The target is UPF0235 protein EKK54_05490, from Pseudomonadota.

Target sequence: MVNDKFQLKSANELIVELYVQPGAKVSQVIGCHGERLKIKISSPPVDGKANQEVIDFFAKLFDIARRDVELISGEKSRNKRVLLRGDAQVFMDTLQKLIA

Starting binder, a nanobody numbered sequentially along its chain: EVQLQASGGGFVQPGGSLRLSCAASGYTSYVPSVGWFRQAPGKEREFVSAISGVITGRTYYADSVKGRFTISRDNSKNTVYLQMNSLRAEDTATYYCAPLGVSGNPSSAEDYAYWGQGTQVTVSS

This is the structural model for those sequences.
């Protein structure tokens, strides 16, 4: 079935639907929250820092440049969408294994 | 909060080998970076090794263990391993693993969180 958490926009672009929970000491993938990938992030409750931490998290997770991670919606919401640029199938396969 | 647990310690002769494992007990959560530190009684906690990233896996080593220790990650088991070869008496310590914050310095203990119980490594004749 089509996976609502992960959308292959192209061979080089993956969209990931996120549920983001701030306030953790260390950022981590937790599993799923409904149709979204659930992550905890380490950020104080300060404007903009949660979004920056999400970008940094995926950049570090996949060892890609920060410019290759784009927050495309949900700037002020726990429900966020990010675009990952690179080998989209590898990104999707990796994330699916992490939450299996 | 989930703590990573170190295991696989034991007694070994100088020149011997051990492999330590670092995994969450009974619950899986995934962090991009994991580090190993060690501490002998009465001494400061000392950086040993760290790994970050899931595809390429950048690795970091203290000078004292370079060439002897190898850190690796098995993503299918969500486990980080520390292979310790050519062990010496000075490697005797309790070994701890912990997750590293996204902006953290791999060699800086204060940038790690959720220190669990360690595993004892004793290198002795």

All structures and effects on binding described here were computed, and none has been tested by experiment.

Step 1 made two edits to the starting binder, V to T at position 31 in CDR1 and T to A at position 56 in CDR2. V31 had rested against the target's Q28, and T56 had formed a hydrogen bond with the target's D63. In summary, the pair was a predicted setback, and the starting design remained the incumbent, the best design so far. The variant could not be placed reliably on the target. Alanine lacks the hydroxyl needed for the D63 bond, and threonine made position 31 more polar, so either edit could have been responsible.

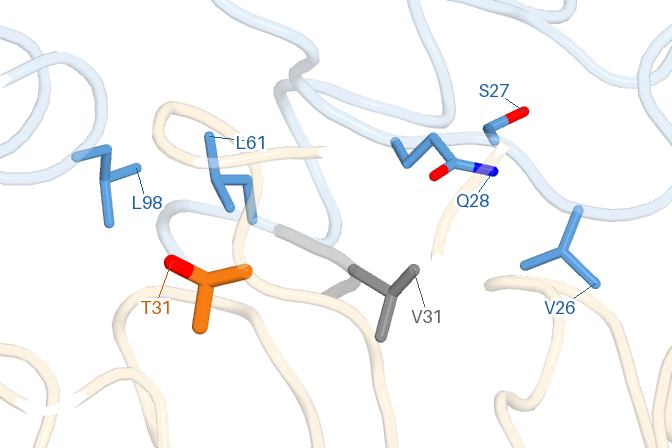
V to T at position 31, overlaid on the earlier pose near target V26, Q28 and L61, with the old side chain gray, the new one orange and target residues blue. Each close-up shows one of several predicted models, with close polar atoms joined by dashes; the description keeps to bonds found in a majority of the models.

Step 2 changed G to Y at position 53 in CDR2, where the glycine had only grazed the target's K60 and L61. With this edit, the binder was predicted to hold the target more loosely, and the incumbent stayed. No dependable binding arrangement emerged. A glycine this close to a target helix may leave too little room for an aromatic ring, or may allow a backbone shape that tyrosine adopts poorly.

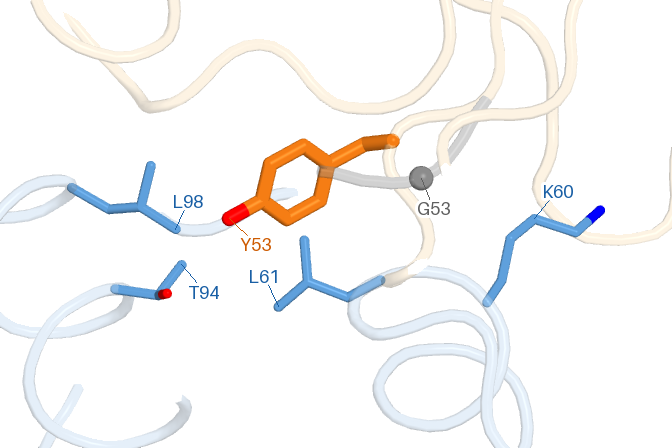
G to Y at position 53, overlaid on the earlier pose near target K60, L61, T94 and L98.

Step 3 changed I to V at position 55 in CDR2. The isoleucine had lain against a hydrophobic patch formed by the target's F62, V90 and F91. The edit weakened predicted binding and was dropped. The variant's placement was uncertain, but valine is one carbon shorter and may have filled the patch less completely.

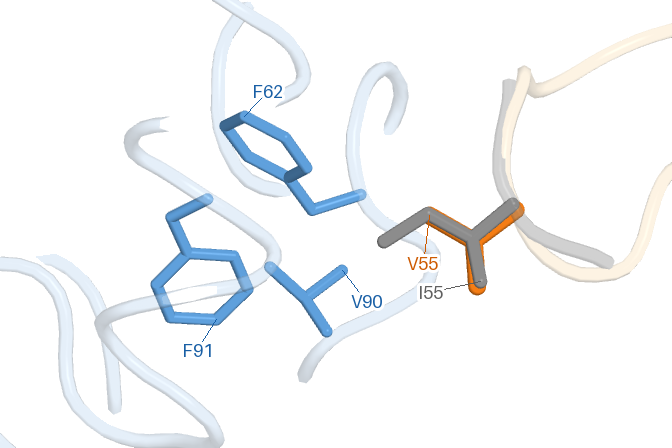
I to V at position 55, with target F62, V90 and F91.

Step 4 combined Y to F at position 30 in CDR1 with T to R at position 56. Y30 had made a backbone-to-backbone hydrogen bond with the target's V29 and leaned on its L61 and L98, while T56 had bonded to its D63. Together, these edits in the binder were expected to raise affinity greatly, and the variant became the incumbent.

F30 kept the backbone bond and both leucine contacts, whereas R56 found no lasting partner. Elsewhere, the binder's V2 met target Q28, and its V102 lost both packing and a backbone hydrogen bond with target K60. Removing tyrosine's hydroxyl may have suited the nonpolar leucine surface, and arginine's charge may have been welcome near the acidic D63. The contacts did not explain so large a gain, however, and neither edit could be credited alone.

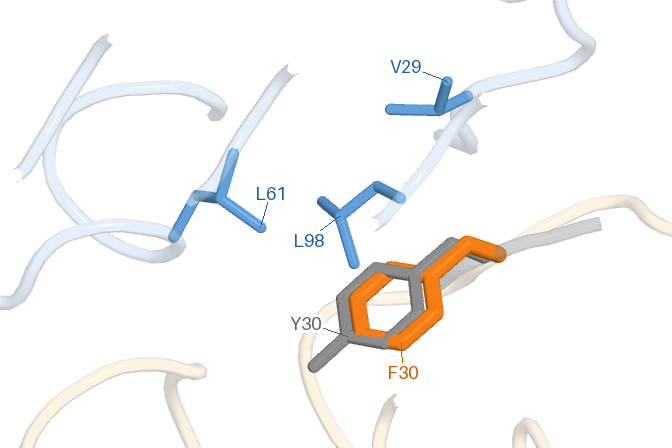
Y to F at position 30, with target V29, L61 and L98.

Step 5 changed V to Y at position 54 in CDR2. The valine had sat against the target's L61, F62 and T94, with a hydrogen bond joining its backbone to that of L61. Were the binder to take on this edit, the predicted result would be a severe loss of binding, so V54 was retained. The variant had no convincing position on the target. Tyrosine was probably too large for this spot between helices, and making room for it could have broken the backbone bond.

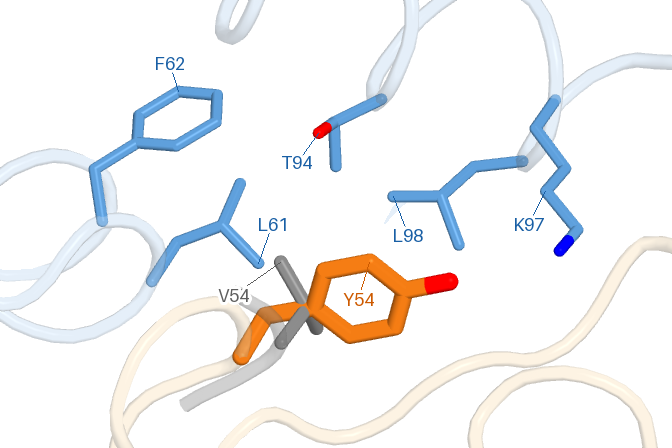
V to Y at position 54, with target L61, F62, T94 and L98.

Step 6 returned to I to V at position 55, now in the incumbent carrying F30 and R56. The isoleucine still touched the target's F62, V90 and F91. Given this edit, predicted binding stayed about level, and the incumbent was kept. V55 held on to F62 and V90 but no longer reached F91. Since the same edit had hurt in step 3, its cost seemed to depend on the rest of the binder, with a better-anchored design perhaps able to spare the extra carbon.

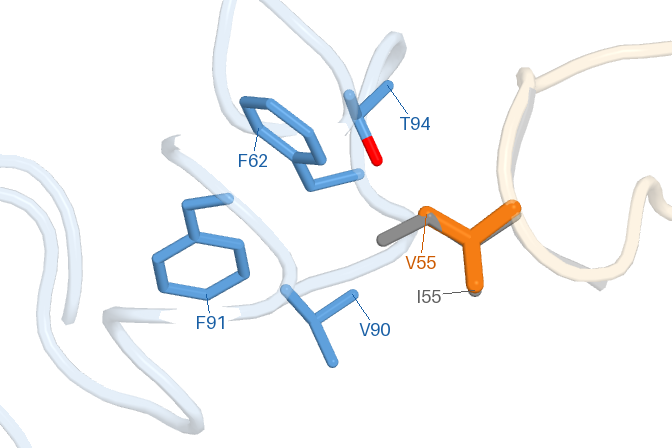
I to V at position 55, with target F62, V90, F91 and T94.

Step 7 changed R to V at position 56, where the arginine had no persistent contact with the target. The edit amounted to a predicted setback, and R56 stayed. V56 only brushed the target's D63. Valine offers an aspartate neither a hydrogen bond nor an opposite charge, so the arginine may have been contributing a longer-range attraction that needed no fixed contact.

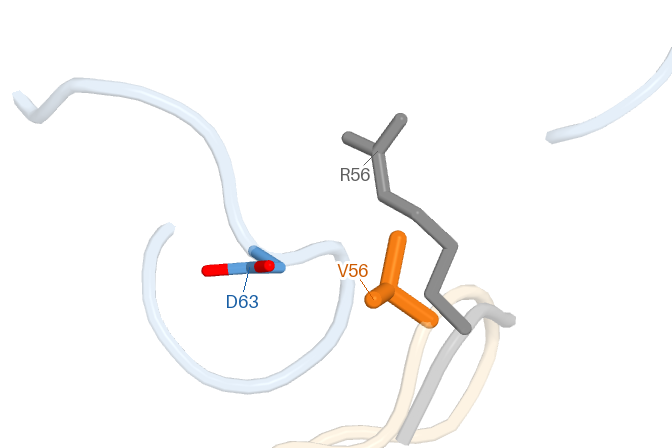
R to V at position 56, with target D63.

Step 8 paired S to D at position 52 in CDR2 with V to N at position 102 in CDR3. S52 had lightly touched the target's K60, and V102 had rested on its D56 and F57. This binder was predicted to hold the target far more loosely than the incumbent, and both edits were discarded.

D52 lay against K60 and formed a salt bridge with it. N102 hydrogen-bonded to target E53, kept D56 and made a backbone hydrogen bond to K60, but left F57. The binder's V54 also lost touch with target F62 and T94. Polar groups must shed water to pair up, so the new bonds may have repaid too little of the lost hydrophobic packing.

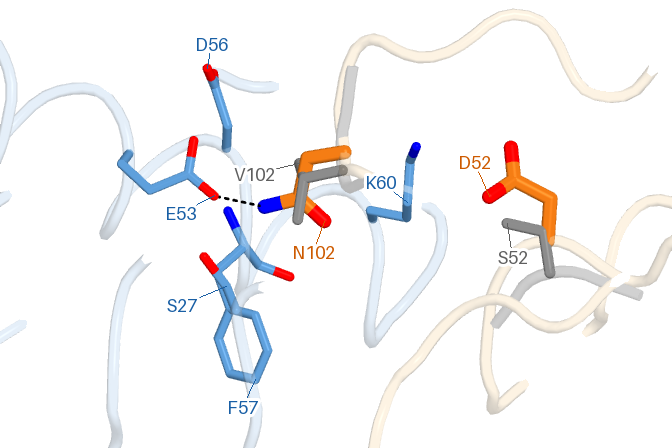
S to D at position 52 and V to N at position 102, with target E53, D56, F57 and K60.

Step 9 changed P to H at position 32 in CDR1. The proline had nestled against the target's F57 and L61. The edit sharply weakened predicted binding and was not kept. No trustworthy complex was obtained. Proline offers a compact nonpolar ring and stiffens its loop, and the larger, more polar histidine probably sacrificed both advantages.

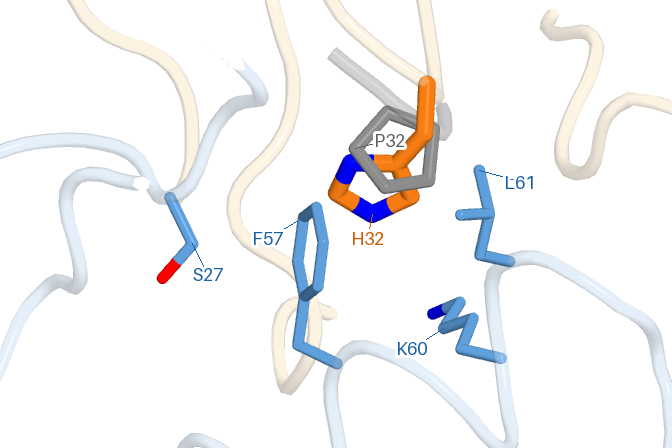
P to H at position 32, with target F57, K60 and L61.

Step 10 changed A to E at position 113 in CDR3, where the alanine had been in marginal contact with the target's K25 and V26. This edit in the binder was expected to lower affinity, so the incumbent stood.

The binder shifted on the target. E113 met V26, hydrogen-bonded to Q28 and formed a salt bridge with K40. Binder P32 reached target L98, and binder L100 and V102 made backbone hydrogen bonds to target Q28 and S27, respectively. In exchange, binder V2 and S29 lost their contacts with Q28, and F30 lost its backbone bond to target V29. Satisfying the glutamate seems to have pulled the binder out of a better alignment.

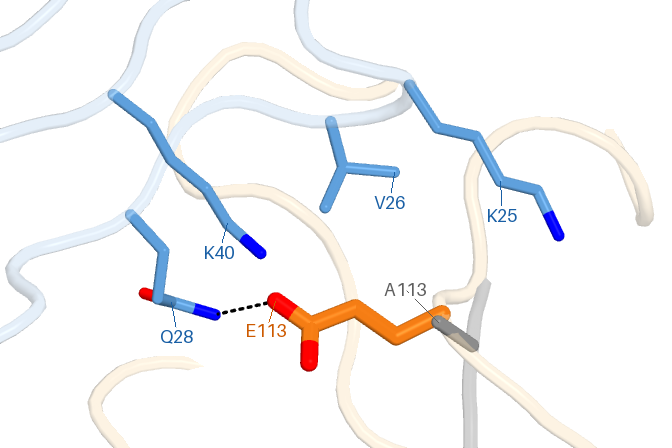
A to E at position 113, with the old binder overlaid on the new pose and target K25, V26, Q28 and K40 drawn.

Step 11 changed A to Y at position 113, replacing the same alanine at the fringe of target K25 and V26. Were the binder to adopt it, the modeled result would be a loss of binding, and A113 was again retained. Y113 settled against both residues, while binder V102 gained contact with target E53 and a backbone hydrogen bond to target K60. These added contacts did not account for the decline, although this step and the previous one together suggested that position 113 suited a small side chain.

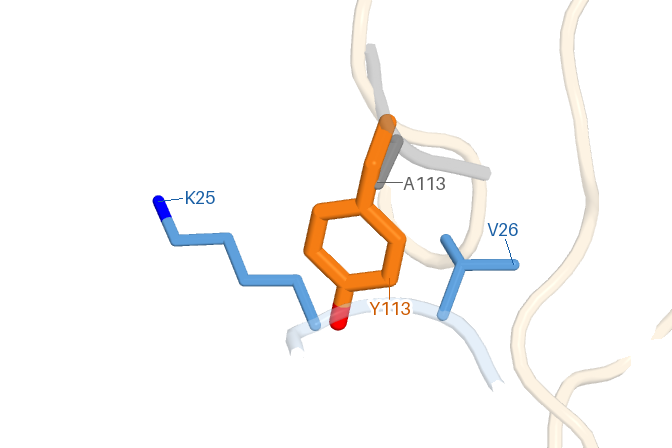
A to Y at position 113, with target K25 and V26.

Step 12 combined S to W at position 33 in CDR1 with S to Q at position 52. Both serines had only skimmed the target's K60. Given the two edits, predicted binding dropped, and neither was carried forward. W33 lay against target F57 and K60, while Q52 remained at the edge of K60. Binder V102 gained packing on target E53 and K60 and a backbone bond to K60, but F30 lost target L61 and V2 lost target Q28. The added bulk may have nudged CDR1 out of its seat.

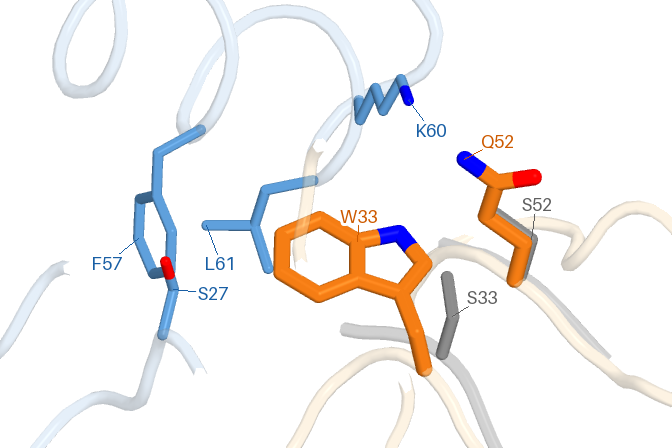
S to W at position 33 and S to Q at position 52, with target F57, K60 and L61.

Step 13 changed P to K at position 99 in CDR3, where the proline had sat against the target's V26. In summary, this was a major predicted setback, and the incumbent remained. The variant could not be positioned with any certainty. Lysine put a flexible, charged chain beside a nonpolar residue and removed a ring that may have held the base of CDR3 in shape.

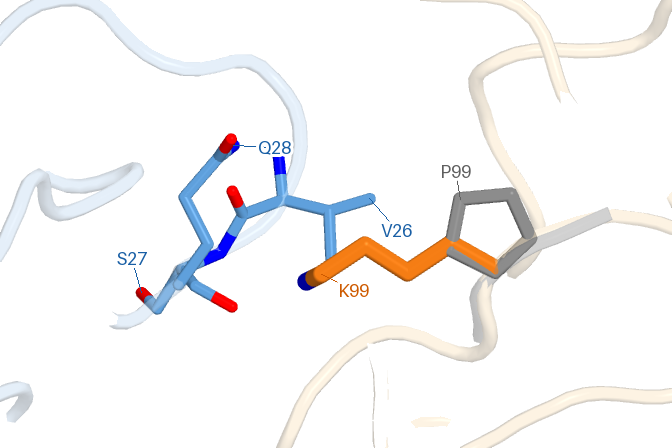
P to K at position 99, overlaid on the earlier pose near target V26, S27 and Q28.

Step 14 paired S to L at position 33 with Y to K at position 114 in CDR3. S33 had made slight contact with the target's K60. Y114 had covered the target's K25 and V26 and hydrogen-bonded to the K25 backbone. With these edits, the binder was predicted to grip the target less tightly, and both were set aside. L33 and the binder's V102 gained packing on K60, but K114 made no stable contact. Trading tyrosine's ring and hydrogen bond for a positive charge near K25 was a plausible cause, although the leucine may have contributed.

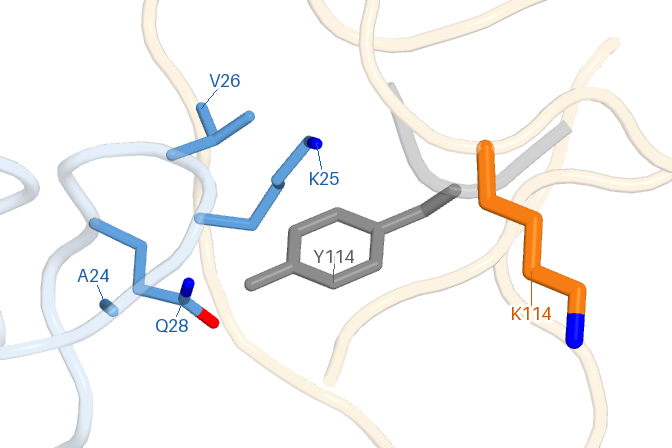
Y to K at position 114, with target K25 and V26.

Step 15 changed S to K at position 103 in CDR3. The serine had just reached the target's D56. The edit improved predicted binding, and K103 joined F30 and R56 in a new incumbent. The lysine lay along D56 and formed a salt bridge with it. Its length and charge probably let it pair with the aspartate from the existing loop position, and unlike the salt bridges of steps 8 and 10, this one cost no other contact.

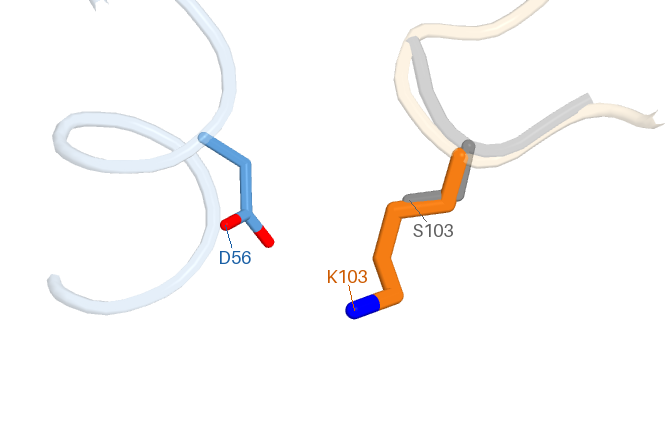
S to K at position 103, with target D56.

Step 16 changed P to T at position 99, where the proline still rested on the target's V26. This edit in the binder was expected to lower affinity steeply, so P99 stayed. The modeling gave no reliable placement. Threonine is uncharged and close to proline in size, so lysine's charge and length were unlikely to be the whole explanation in step 13. Both results pointed toward a need for proline's rigid, nonpolar ring.

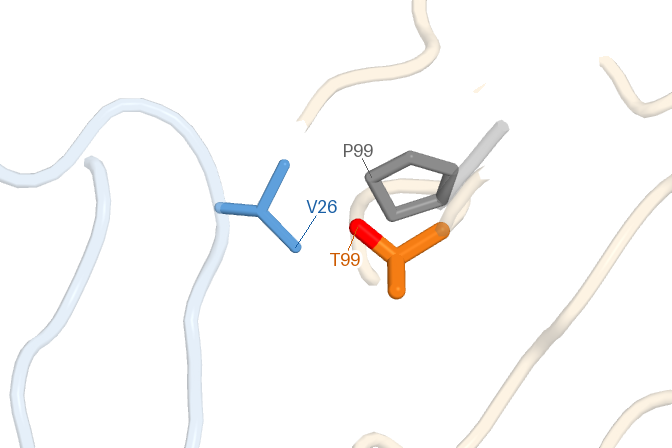
P to T at position 99, with target V26.

Step 17 changed V to D at position 31. In the incumbent, this valine lay against the target's V26. Were the binder to take on the aspartate, the predicted result would be a large loss of binding, and the edit was rejected. The variant found no well-defined position on the target. A carboxylate pressed against a nonpolar side chain would likely lose its surrounding water without gaining a partner.

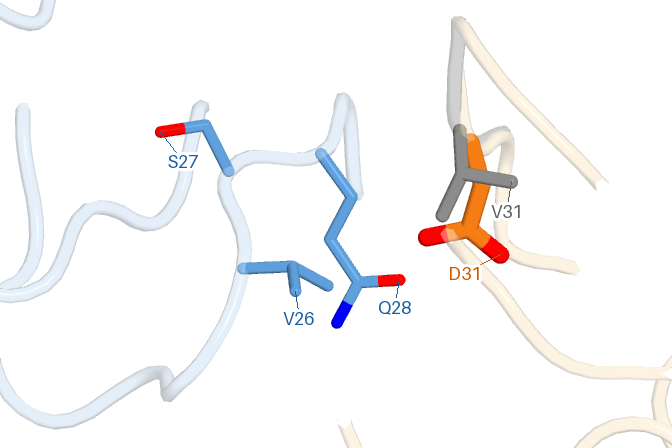
V to D at position 31, overlaid near target V26, S27 and Q28.

Step 18 changed V to G at position 31, removing the side chain that touched the target's V26. Given this edit, predicted binding rose markedly, and the variant became the incumbent.

G31 itself only grazed target Q28, F57 and L61, but its neighbor F30 gained packing against target V29, L95 and I99. The binder gave up the hydrogen bond from S29 to target Q28, along with the packing of I55 on target F91 and of R58 on target D63. Glycine's small size and backbone freedom probably let CDR1 settle closer and seat F30 more deeply. A cramped position would also fit the earlier results with aspartate and threonine, although threonine was never tried alone.

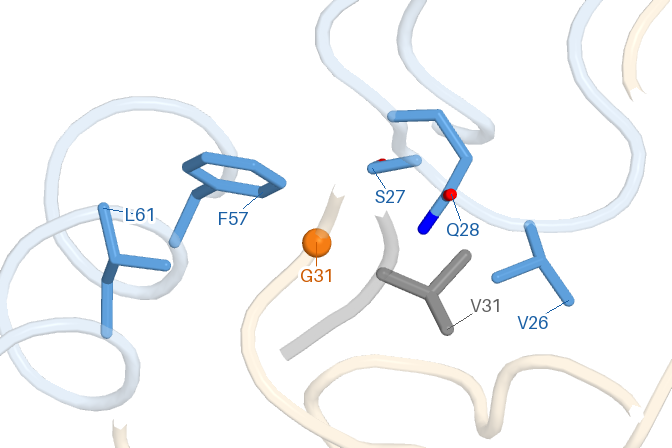
V to G at position 31, with target V26, Q28, F57 and L61.

That variant was the best design overall, with a confidently modeled interface and far better predicted binding than the start. It carried Y to F at position 30, V to G at position 31, T to R at position 56 and S to K at position 103.

Final binder sequence: EVQLQASGGGFVQPGGSLRLSCAASGYTSFGPSVGWFRQAPGKEREFVSAISGVIRGRTYYADSVKGRFTISRDNSKNTVYLQMNSLRAEDTATYYCAPLGVKGNPSSAEDYAYWGQGTQVTVSS

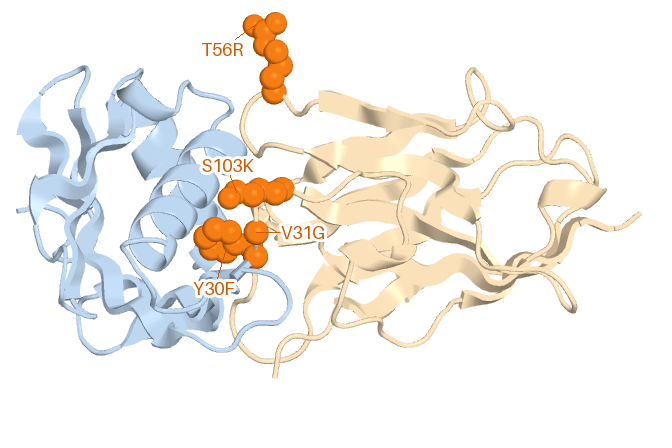
The whole final complex, with the target pale blue, the binder pale orange and the side chains that differ from the start as orange spheres.

For this target, the predictions favored a close hydrophobic fit secured by backbone hydrogen bonds. The binder's F30 filled the surface formed by target V29, L61, L95, L98 and I99, with glycine beside it at position 31 and proline at 32 against target F57, K60 and L61. CDR2 extended that fit with a compact valine at 54 and isoleucine at 55, around target F62, V90 and T94. Backbone bonds from binder T28, F30 and V54 to target G31, V29 and L61, respectively, held these loops in register.

In CDR3, the predictions favored proline at 99, a small residue at 113 and, on evidence from paired edits, tyrosine at 114, all by the target's K25–V26 loop. Paired edits likewise supported a nonpolar residue at 102 against target F57. Positive charge suited the acidic spots, with binder K103 bridging to target D56, R58 bridging to target D63, and arginine preferred to valine at 56. The predictions disfavored bulky residues at binder positions 53, 54 and 113, aspartate at 31, replacement of the prolines at 32 or 99, and new polar bonds gained at the expense of hydrophobic packing or the backbone pairing with target V29.